Biochemist: The target is a bacterial restriction endonuclease subunit S: DVVPLGELGKIGNGSTPKKSVPEYWDGGTFPWLTSAKVYDSEIRGADHFVTPIALRECHLPVLSPGAVLVAITGQGKTLGHCAELRIEATINQHLAYVQTDTERILPQFLRYYLETQYDYLRQVASGGGSTKGALTCAFLRTLQVPVPSLAEQRDIA

The starting minibinder is: MSKKEKELAAFLRWFKKGFEANLKQLKKAGKKGKNKKEYKAAMKQYKKQFEANFKLFSRRILKKQ

The two are predicted to dock like this:
């Protein structure tokens, strides 16, 4: 089967809590990721953290291990890079997430497939309707993804 | 019939299916949108990217073992 990415998990993006509000940051222990972390390939830690107040007030998605993150904006070569989330975390507005339905698709298989799409994603962001180099979650939901059996996915990944 | 050969065949079969499905989506968008020239360029670049990516991932699969 080849299906839209939006059928393989929930897709959304994040935000940046107002930095001038210390209650969102001081003493925070919940990982908050920026697009620099997509270079990790498998994200196991964070450089920034937010508080429970930020999670409640700032429209932050709470993501579980097995999500796949895609940089949807960013300078240089970052847009289009992806990484697999191995911790519980939230994200800023420069990342989109796919909270994978692991009964249908393995996160590592999805990451490999998305890696083959890096140049395509950059072309879509740059030339296929946007002059400013951005991807949308609406586009990501339409991206076509091959879905072999889980056993085949393990063999490929 | 080696393990590497089976993995490469599965990669080619499945990732080619994904490429073809996304190419169809680009063709549909080009027919409906005001940016036909941009969609034609995206389709051409996508075909080039599939060929380059196939080469790179074939080498990755062969090197894993």
């Amino acid at each position: 089967d080849v299906v839209p990415l939006g059928e393989l998990g929930k897709i959304g993006n994040g935000s940046t809590p107002k930095k001038s509000v210390p209650e969102y940051w001081d003493g925070g222990t919940f990982p908050w990721l920026t697009s620099a972390k997509v270079y990790d390939s498998e994200i196991r830690g964070a450089d920034h953290f937010v508080t429970p107040i930020a999670l409640r007030e700032c429209h932050l998605p709470v993501l579980s291990p097995g999500a796949v993150l895609v940089a949807i904006t960013g300078q240089g070569k970052t847009l289009g890079h992806c990484a697999e989330l191995r911790i519980e975390a939230t994200i800023n507005q420069h990342l989109a997430y796919v909270q994978t339905d692991t009964e249908r698709i393995l996160p590592q298989f999805l990451r490999y497939y998305l890696e083959t799409q890096y140049d395509y994603l950059r072309q879509v962001a740059s030339g296929g309707g946007s002059t400013k180099g951005a991807l949308t979650c609406a586009f990501l939901r339409t991206l076509q993804v091959p879905v072999p059996s889980l056993a085949e996915q393990r063999d490929i990944a | 019939m080696s393990k590497k050969e089976k993995e490469l065949a599965a990669f080619l079969r499945w990732f080619k299916k994904g490429f073809e499905a996304n190419l169809k989506q680009l063709k549909k968008a080009g027919k409906k949108g005001k940016n036909k020239k941009e969609y034609k360029a995206a389709m051409k670049q996508y075909k080039k990217q599939f060929e380059a990516n196939f080469k790179l991932f074939s080498r990755r699969i062969l090197k894993k073992q």

Structural biologist: Every structure and binding outcome here is a prediction from a modeled interface, not a measurement.

Biochemist: What does Glu7Val do in the binder's first helix?

Structural biologist: Glu7 only grazes target Asp155. The candidate is predicted to bind better and becomes the template. Valine rests against Asp155, probably helping by adding contact and removing a negative charge beside another.

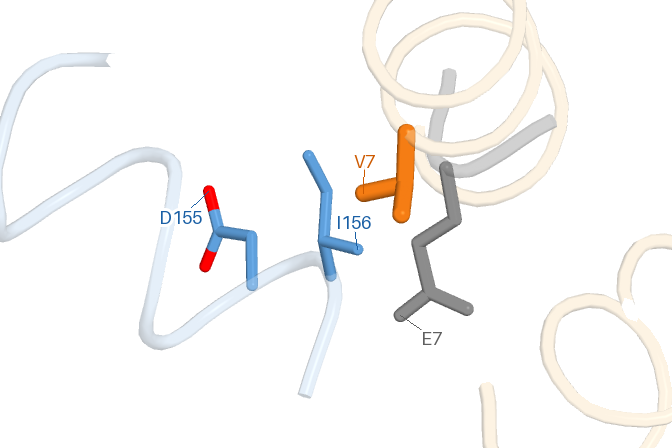
Glu7Val near target Asp155 and Ile156, with the old side chain gray, the new one orange and target residues blue. These views use one predicted model apiece and draw its polar contacts as dashes; the text counts only contacts that most of the models share.

Biochemist: And Gln25Met/Leu26Ile, further along that helix?

Structural biologist: Gln25 lies against target Gln144, and Leu26 brushes target Tyr120. Predicted binding is about the same, so the template stays. Isoleucine settles onto Tyr120 while methionine nearly loses Gln144, perhaps an even trade.

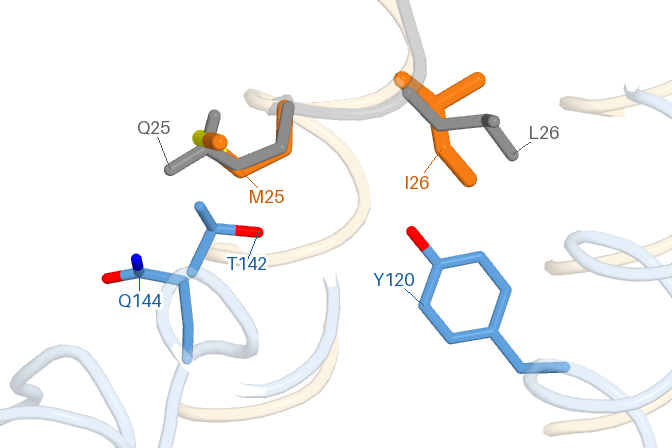
Gln25Met/Leu26Ile beside target Tyr120, Thr142 and Gln144.

Biochemist: What about Trp14Leu/Asn22Ser?

Structural biologist: Trp14 covers target Asp1, Pro146, Val147 and Pro148, while Asn22 hydrogen-bonds to target Tyr113 and the Gln144 backbone. The predicted loss is large. No reliable binding arrangement emerges. Leucine may be too small to replace the indole ring, though the mutations aren't separated.

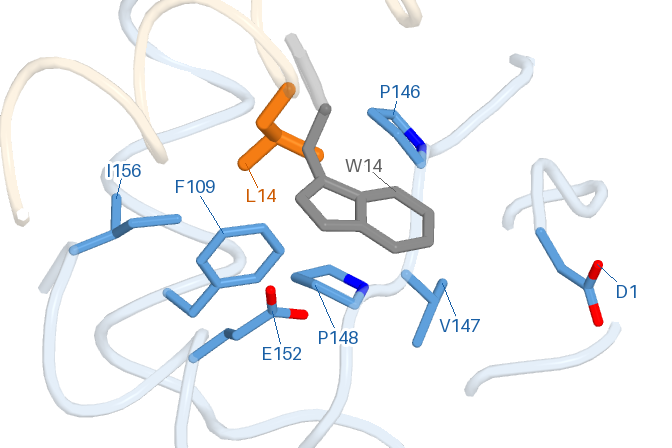
Trp14Leu near target Asp1, Pro146, Val147 and Pro148.

Biochemist: How does Lys17Arg/Tyr46Ser fare?

Structural biologist: Lys17 skims target Val2; Tyr46, on the second helix, hydrogen-bonds to target Gln117 and leans on Tyr120. The prediction hardly changes, and neither is kept. Serine loses that bond, but arginine meets Val2 more fully and binder Asn22 gains bonds to Gln117 and Tyr120, which may compensate.

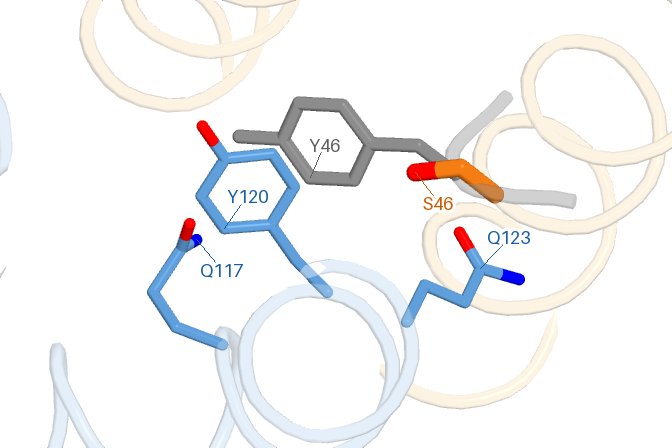
Tyr46Ser beside target Gln117, Tyr120 and Gln123.

Biochemist: And Lys27Arg/Leu56Lys, one on each helix?

Structural biologist: Neither original residue touches the target consistently. Predicted binding stays level, and the template is unchanged. The replacements make no lasting contact either, which probably explains it.

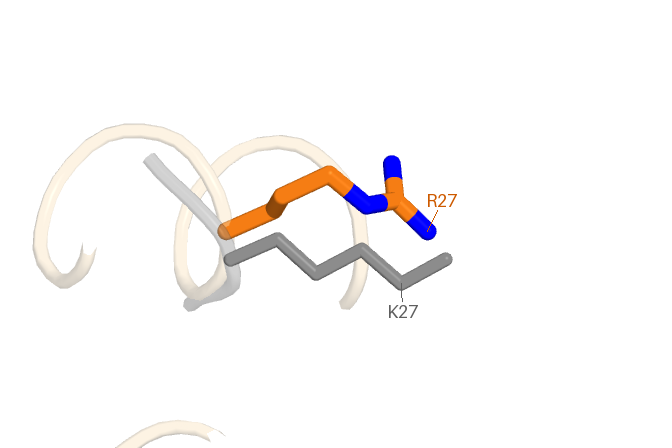
Lys27Arg, with no target residue close enough to draw.

Biochemist: What happens with Gly18Phe/Leu26Met?

Structural biologist: Gly18 lightly touches target Val2, Tyr113, Gln144 and Pro146, and Leu26 grazes target Tyr120. This candidate is predicted to bind far worse. It cannot be placed with confidence; I suspect a phenyl ring won't fit where glycine sits, although methionine could contribute.

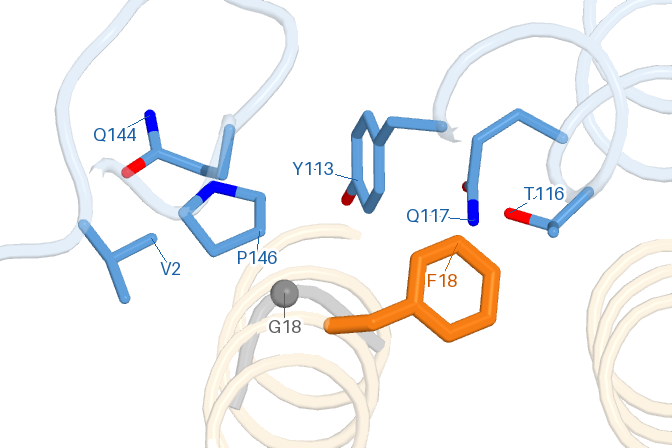
Gly18Phe laid onto the template's pose, near target Val2, Tyr113, Gln144 and Pro146.

Biochemist: What about Phe11Tyr/Asn22Ser?

Structural biologist: Phe11 just reaches target Ile156, and Asn22 bonds to target Tyr113 and the Gln144 backbone. The pair is predicted to strengthen binding and joins the template. Tyrosine sits against Ile156, while serine hydrogen-bonds to target Gln117 and touches Tyr120. Elsewhere, binder Gln45 gains a bond to target Asp119, and binder Arg60 loses its salt bridge to target Glu115. The interface seems to resettle, and neither mutation can take sole credit.

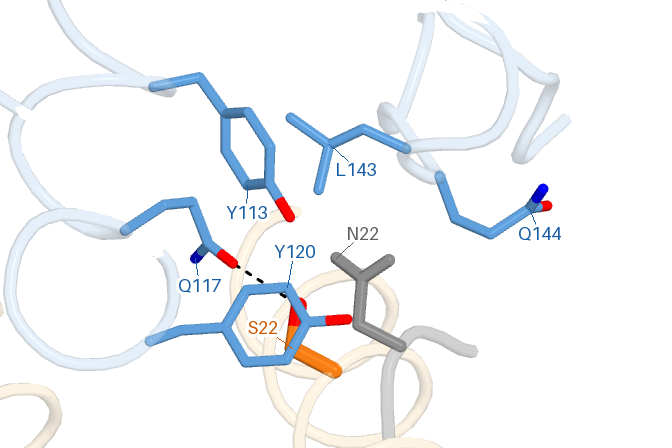
Asn22Ser among target Tyr113, Gln117, Tyr120 and Gln144.

Biochemist: And Trp14Lys alone?

Structural biologist: Trp14 spans target Asp1 and Pro146 through Pro148, and here also hydrogen-bonds to target Glu152. The mutation is predicted to weaken binding greatly. There is no trustworthy complex, suggesting that a flexible, charged chain cannot replace a broad ring on this largely nonpolar patch.

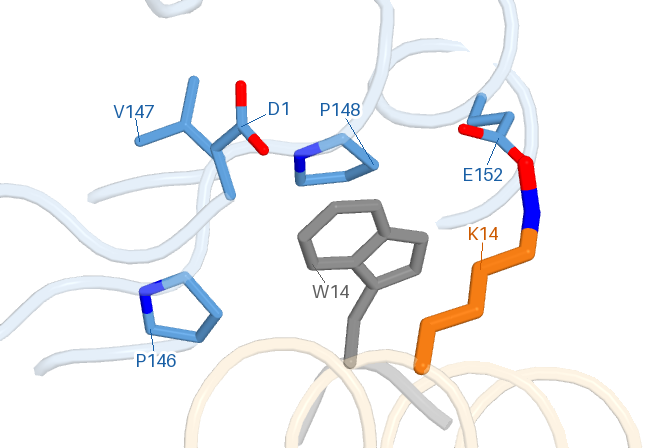
Trp14Lys near target Pro146, Val147, Pro148 and Glu152.

Biochemist: What does Trp14Leu/Ser22Ile do?

Structural biologist: Trp14 holds that same patch, while Ser22 meets target Gln117 and Tyr120. The result is a large predicted loss, with no dependable placement. Losing the indole is a likely cause, and isoleucine also lacks serine's hydrogen-bonding hydroxyl.

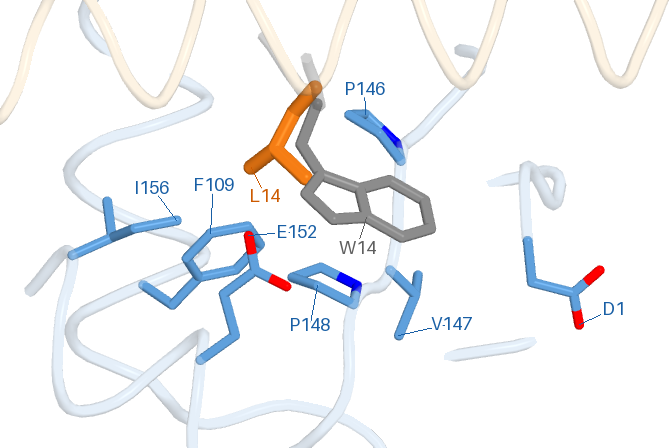
Trp14Leu beside target Pro146, Val147, Pro148 and Glu152.

Biochemist: How about Tyr46Arg?

Structural biologist: Tyr46 bonds to target Gln117 and lies along Tyr120. The candidate is predicted to bind worse. Arginine keeps the Tyr120 contact, but neither it nor binder Ser22 bonds to Gln117. Leaving Gln117 without these partners may be the cost, since binder Asn22 steps in for the candidate carrying Tyr46Ser.

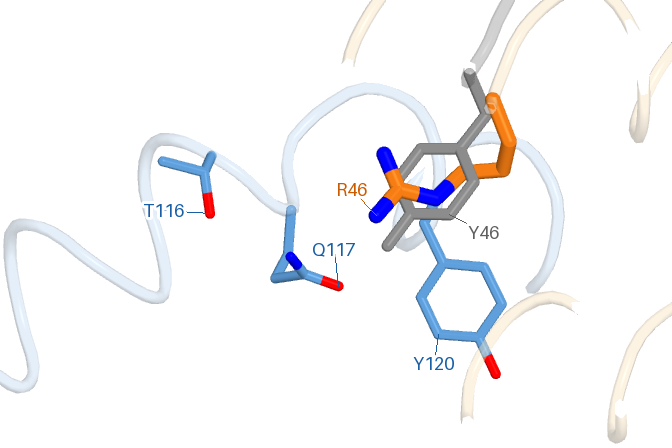
Tyr46Arg near target Thr116, Gln117 and Tyr120.

Biochemist: And Phe15Val/Gln49Arg?

Structural biologist: Phe15 nestles among target Phe109, Tyr112, Tyr113, Thr116 and Ile156; Gln49 bonds to the backbone of target Asp119. Together the mutations are predicted to weaken binding sharply. The binder finds no convincing position. Valine probably underfills the aromatic pocket, though arginine may share the blame.

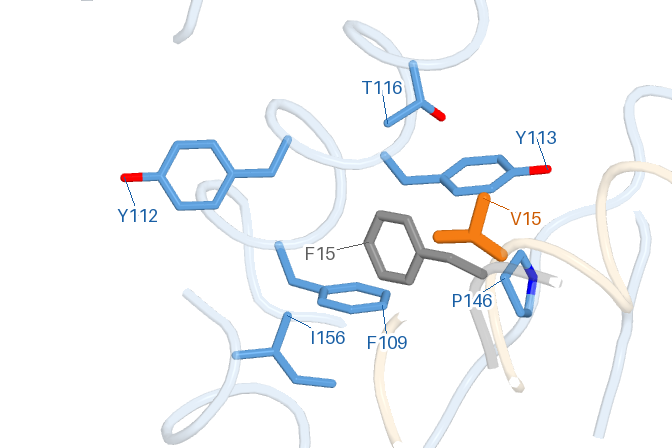
Phe15Val among target Phe109, Tyr112, Tyr113, Thr116 and Ile156.

Biochemist: What comes of Ser22Tyr?

Structural biologist: Ser22 bonds to target Gln117 beside Tyr120. A large loss is predicted. With no reliable structure, I can only infer that tyrosine is too bulky for a site that accepts serine or asparagine.

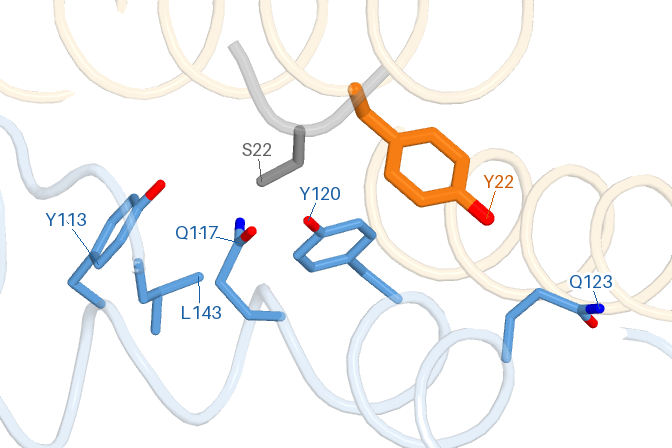
Ser22Tyr laid onto the template's pose, near target Tyr113, Gln117 and Tyr120.

Biochemist: And Glu38Gln, on the second helix?

Structural biologist: Glu38 touches target Gly128, in a loop. Predicted binding is essentially unchanged, so the template stands. Glutamine hydrogen-bonds to target Ser126 instead, apparently swapping one peripheral contact for another.

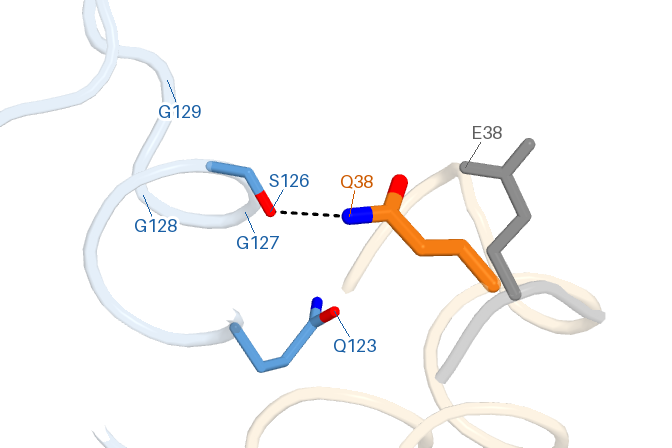
Glu38Gln beside target Ser126, Gly127 and Gly128.

Biochemist: What about Val7Glu/Ala42Met?

Structural biologist: Val7 rests on target Asp155, and Ala42 on target Gln123. This candidate is predicted to bind much worse, and its placement is uncertain. Glutamate undoes the earlier gain, plausibly restoring repulsion, but methionine's share is unknown.

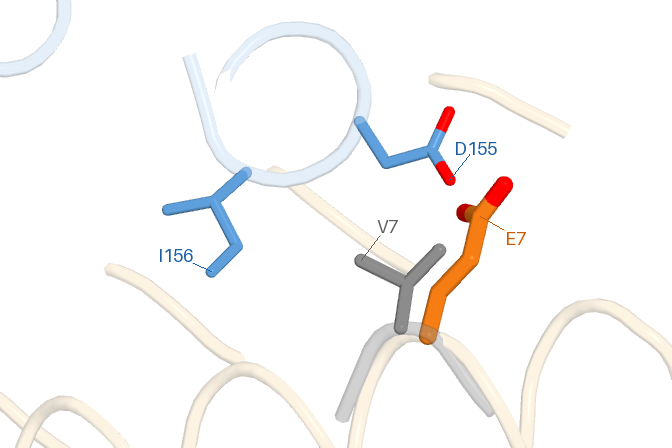
Val7Glu laid onto the template's pose, near target Asp155 and Ile156.

Biochemist: How does Tyr11His/Glu38Met do?

Structural biologist: Tyr11 contacts target Ile156, and Glu38 target Gly128. The pair brings a large predicted loss. Histidine bonds to target Tyr112 instead, and methionine touches target Gly127. Binder Leu26 and Tyr39 lose target Gln123, and binder Gln45 loses its bond to target Asp119, so a shifted binder may be the reason.

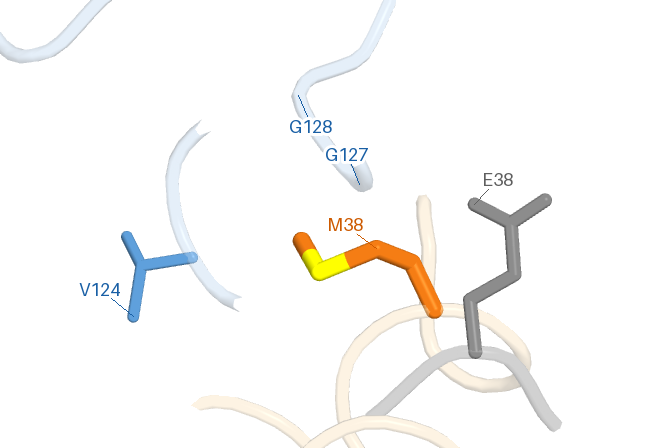
Glu38Met near target Val124, Gly127 and Gly128, with the old binder laid onto the new pose.

Biochemist: And Ser22Asn/Arg60Leu?

Structural biologist: Ser22 bonds to target Gln117, while Arg60 only skims target Tyr112. The combination is predicted to weaken binding. Asparagine recovers its bonds to target Tyr113 and Gln144, but leucine makes no stable contact, and binder Leu26 and Tyr39 again leave target Gln123. Those losses may outweigh the new bonds.

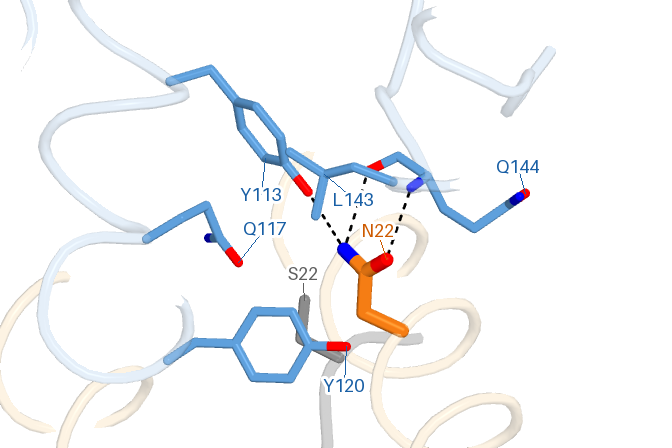
Ser22Asn among target Tyr113, Gln117, Tyr120 and Gln144.

Biochemist: What does Ala21Arg do?

Structural biologist: Ala21, on the first helix, sits against target Gln144. The candidate is predicted to bind far worse. No credible complex results, perhaps because arginine needs more room than this close approach allows.

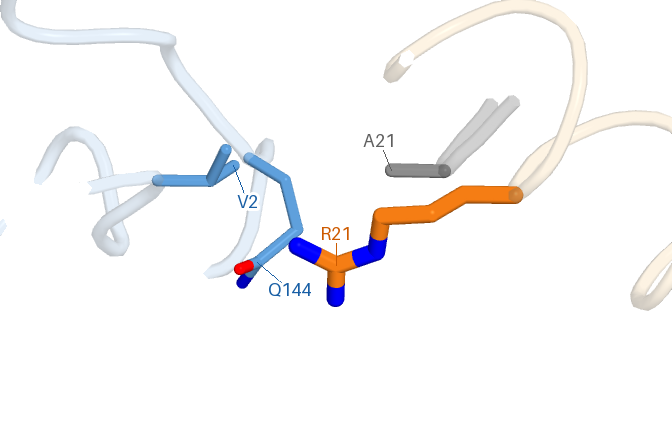
Ala21Arg laid onto the template's pose, near target Val2 and Gln144.

Biochemist: What about Phe57Trp?

Structural biologist: Phe57, on the second helix, leans on target Ile156. This is a predicted gain, and it enters the template. Tryptophan keeps the contact and hydrogen-bonds to the Ile156 backbone, so the benefit probably comes from the ring NH that phenylalanine lacks.

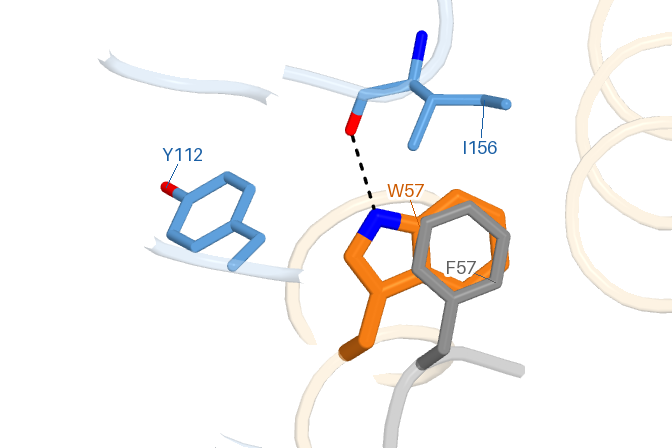
Phe57Trp beside target Tyr112 and Ile156.

Biochemist: And Ala42Phe/Gln45Arg?

Structural biologist: Ala42 touches target Gln123, and Gln45 hydrogen-bonds to target Asp119. The candidate is predicted to bind better and becomes the template. Phenylalanine spreads across target Asp119, Tyr120 and Gln123, while arginine forms a salt bridge with Asp119. Binder Gln25 also gains bonds to target Tyr120 and Thr142. Broader packing and charge pairing could both contribute.

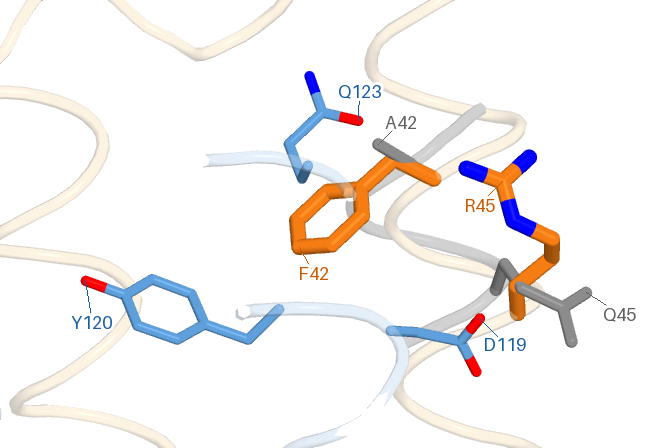
Ala42Phe/Gln45Arg against target Asp119, Tyr120 and Gln123.

Biochemist: Which design is best overall?

Structural biologist: That one, carrying Glu7Val/Phe11Tyr/Asn22Ser/Ala42Phe/Gln45Arg/Phe57Trp. It is predicted to bind far better than the start, with a confidently modeled interface: MSKKEKVLAAYLRWFKKGFEASLKQLKKAGKKGKNKKEYKAFMKRYKKQFEANFKLWSRRILKKQ

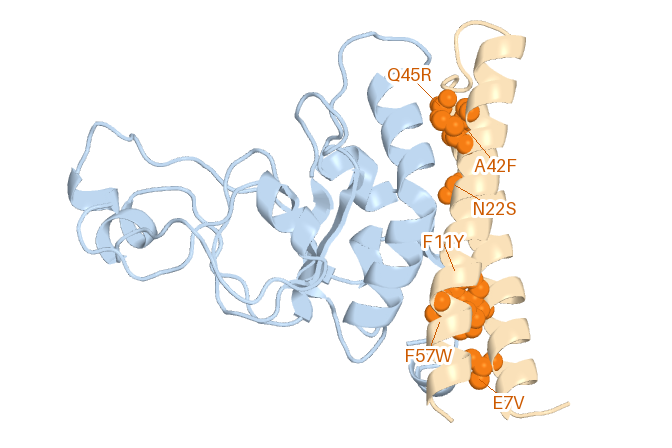
The final complex, with the target pale blue, the binder pale orange and side chains that differ from the start as orange spheres.

Biochemist: So what does this target want from a binder?

Structural biologist: The predictions favor aromatic anchors on the first helix: Trp14 over target Pro146 through Pro148 and, less directly tested, Phe15 in the target's aromatic pocket. Close approaches seem to need small residues, namely binder Gly18, Ala21 and Ser22. Binder Ser22 and Tyr46 supply hydrogen bonds to target Gln117, and valine is preferred over glutamate at binder position 7, beside target Asp155.

On the second helix, they favor Trp57 for both packing and bonding at target Ile156, and Phe42 together with Arg45 around target Asp119. Binder positions 27 and 56 look tolerant. The predictions argue against shrinking the anchors, putting bulk at binder positions 18, 21 or 22, and leaving target Gln117 without a partner.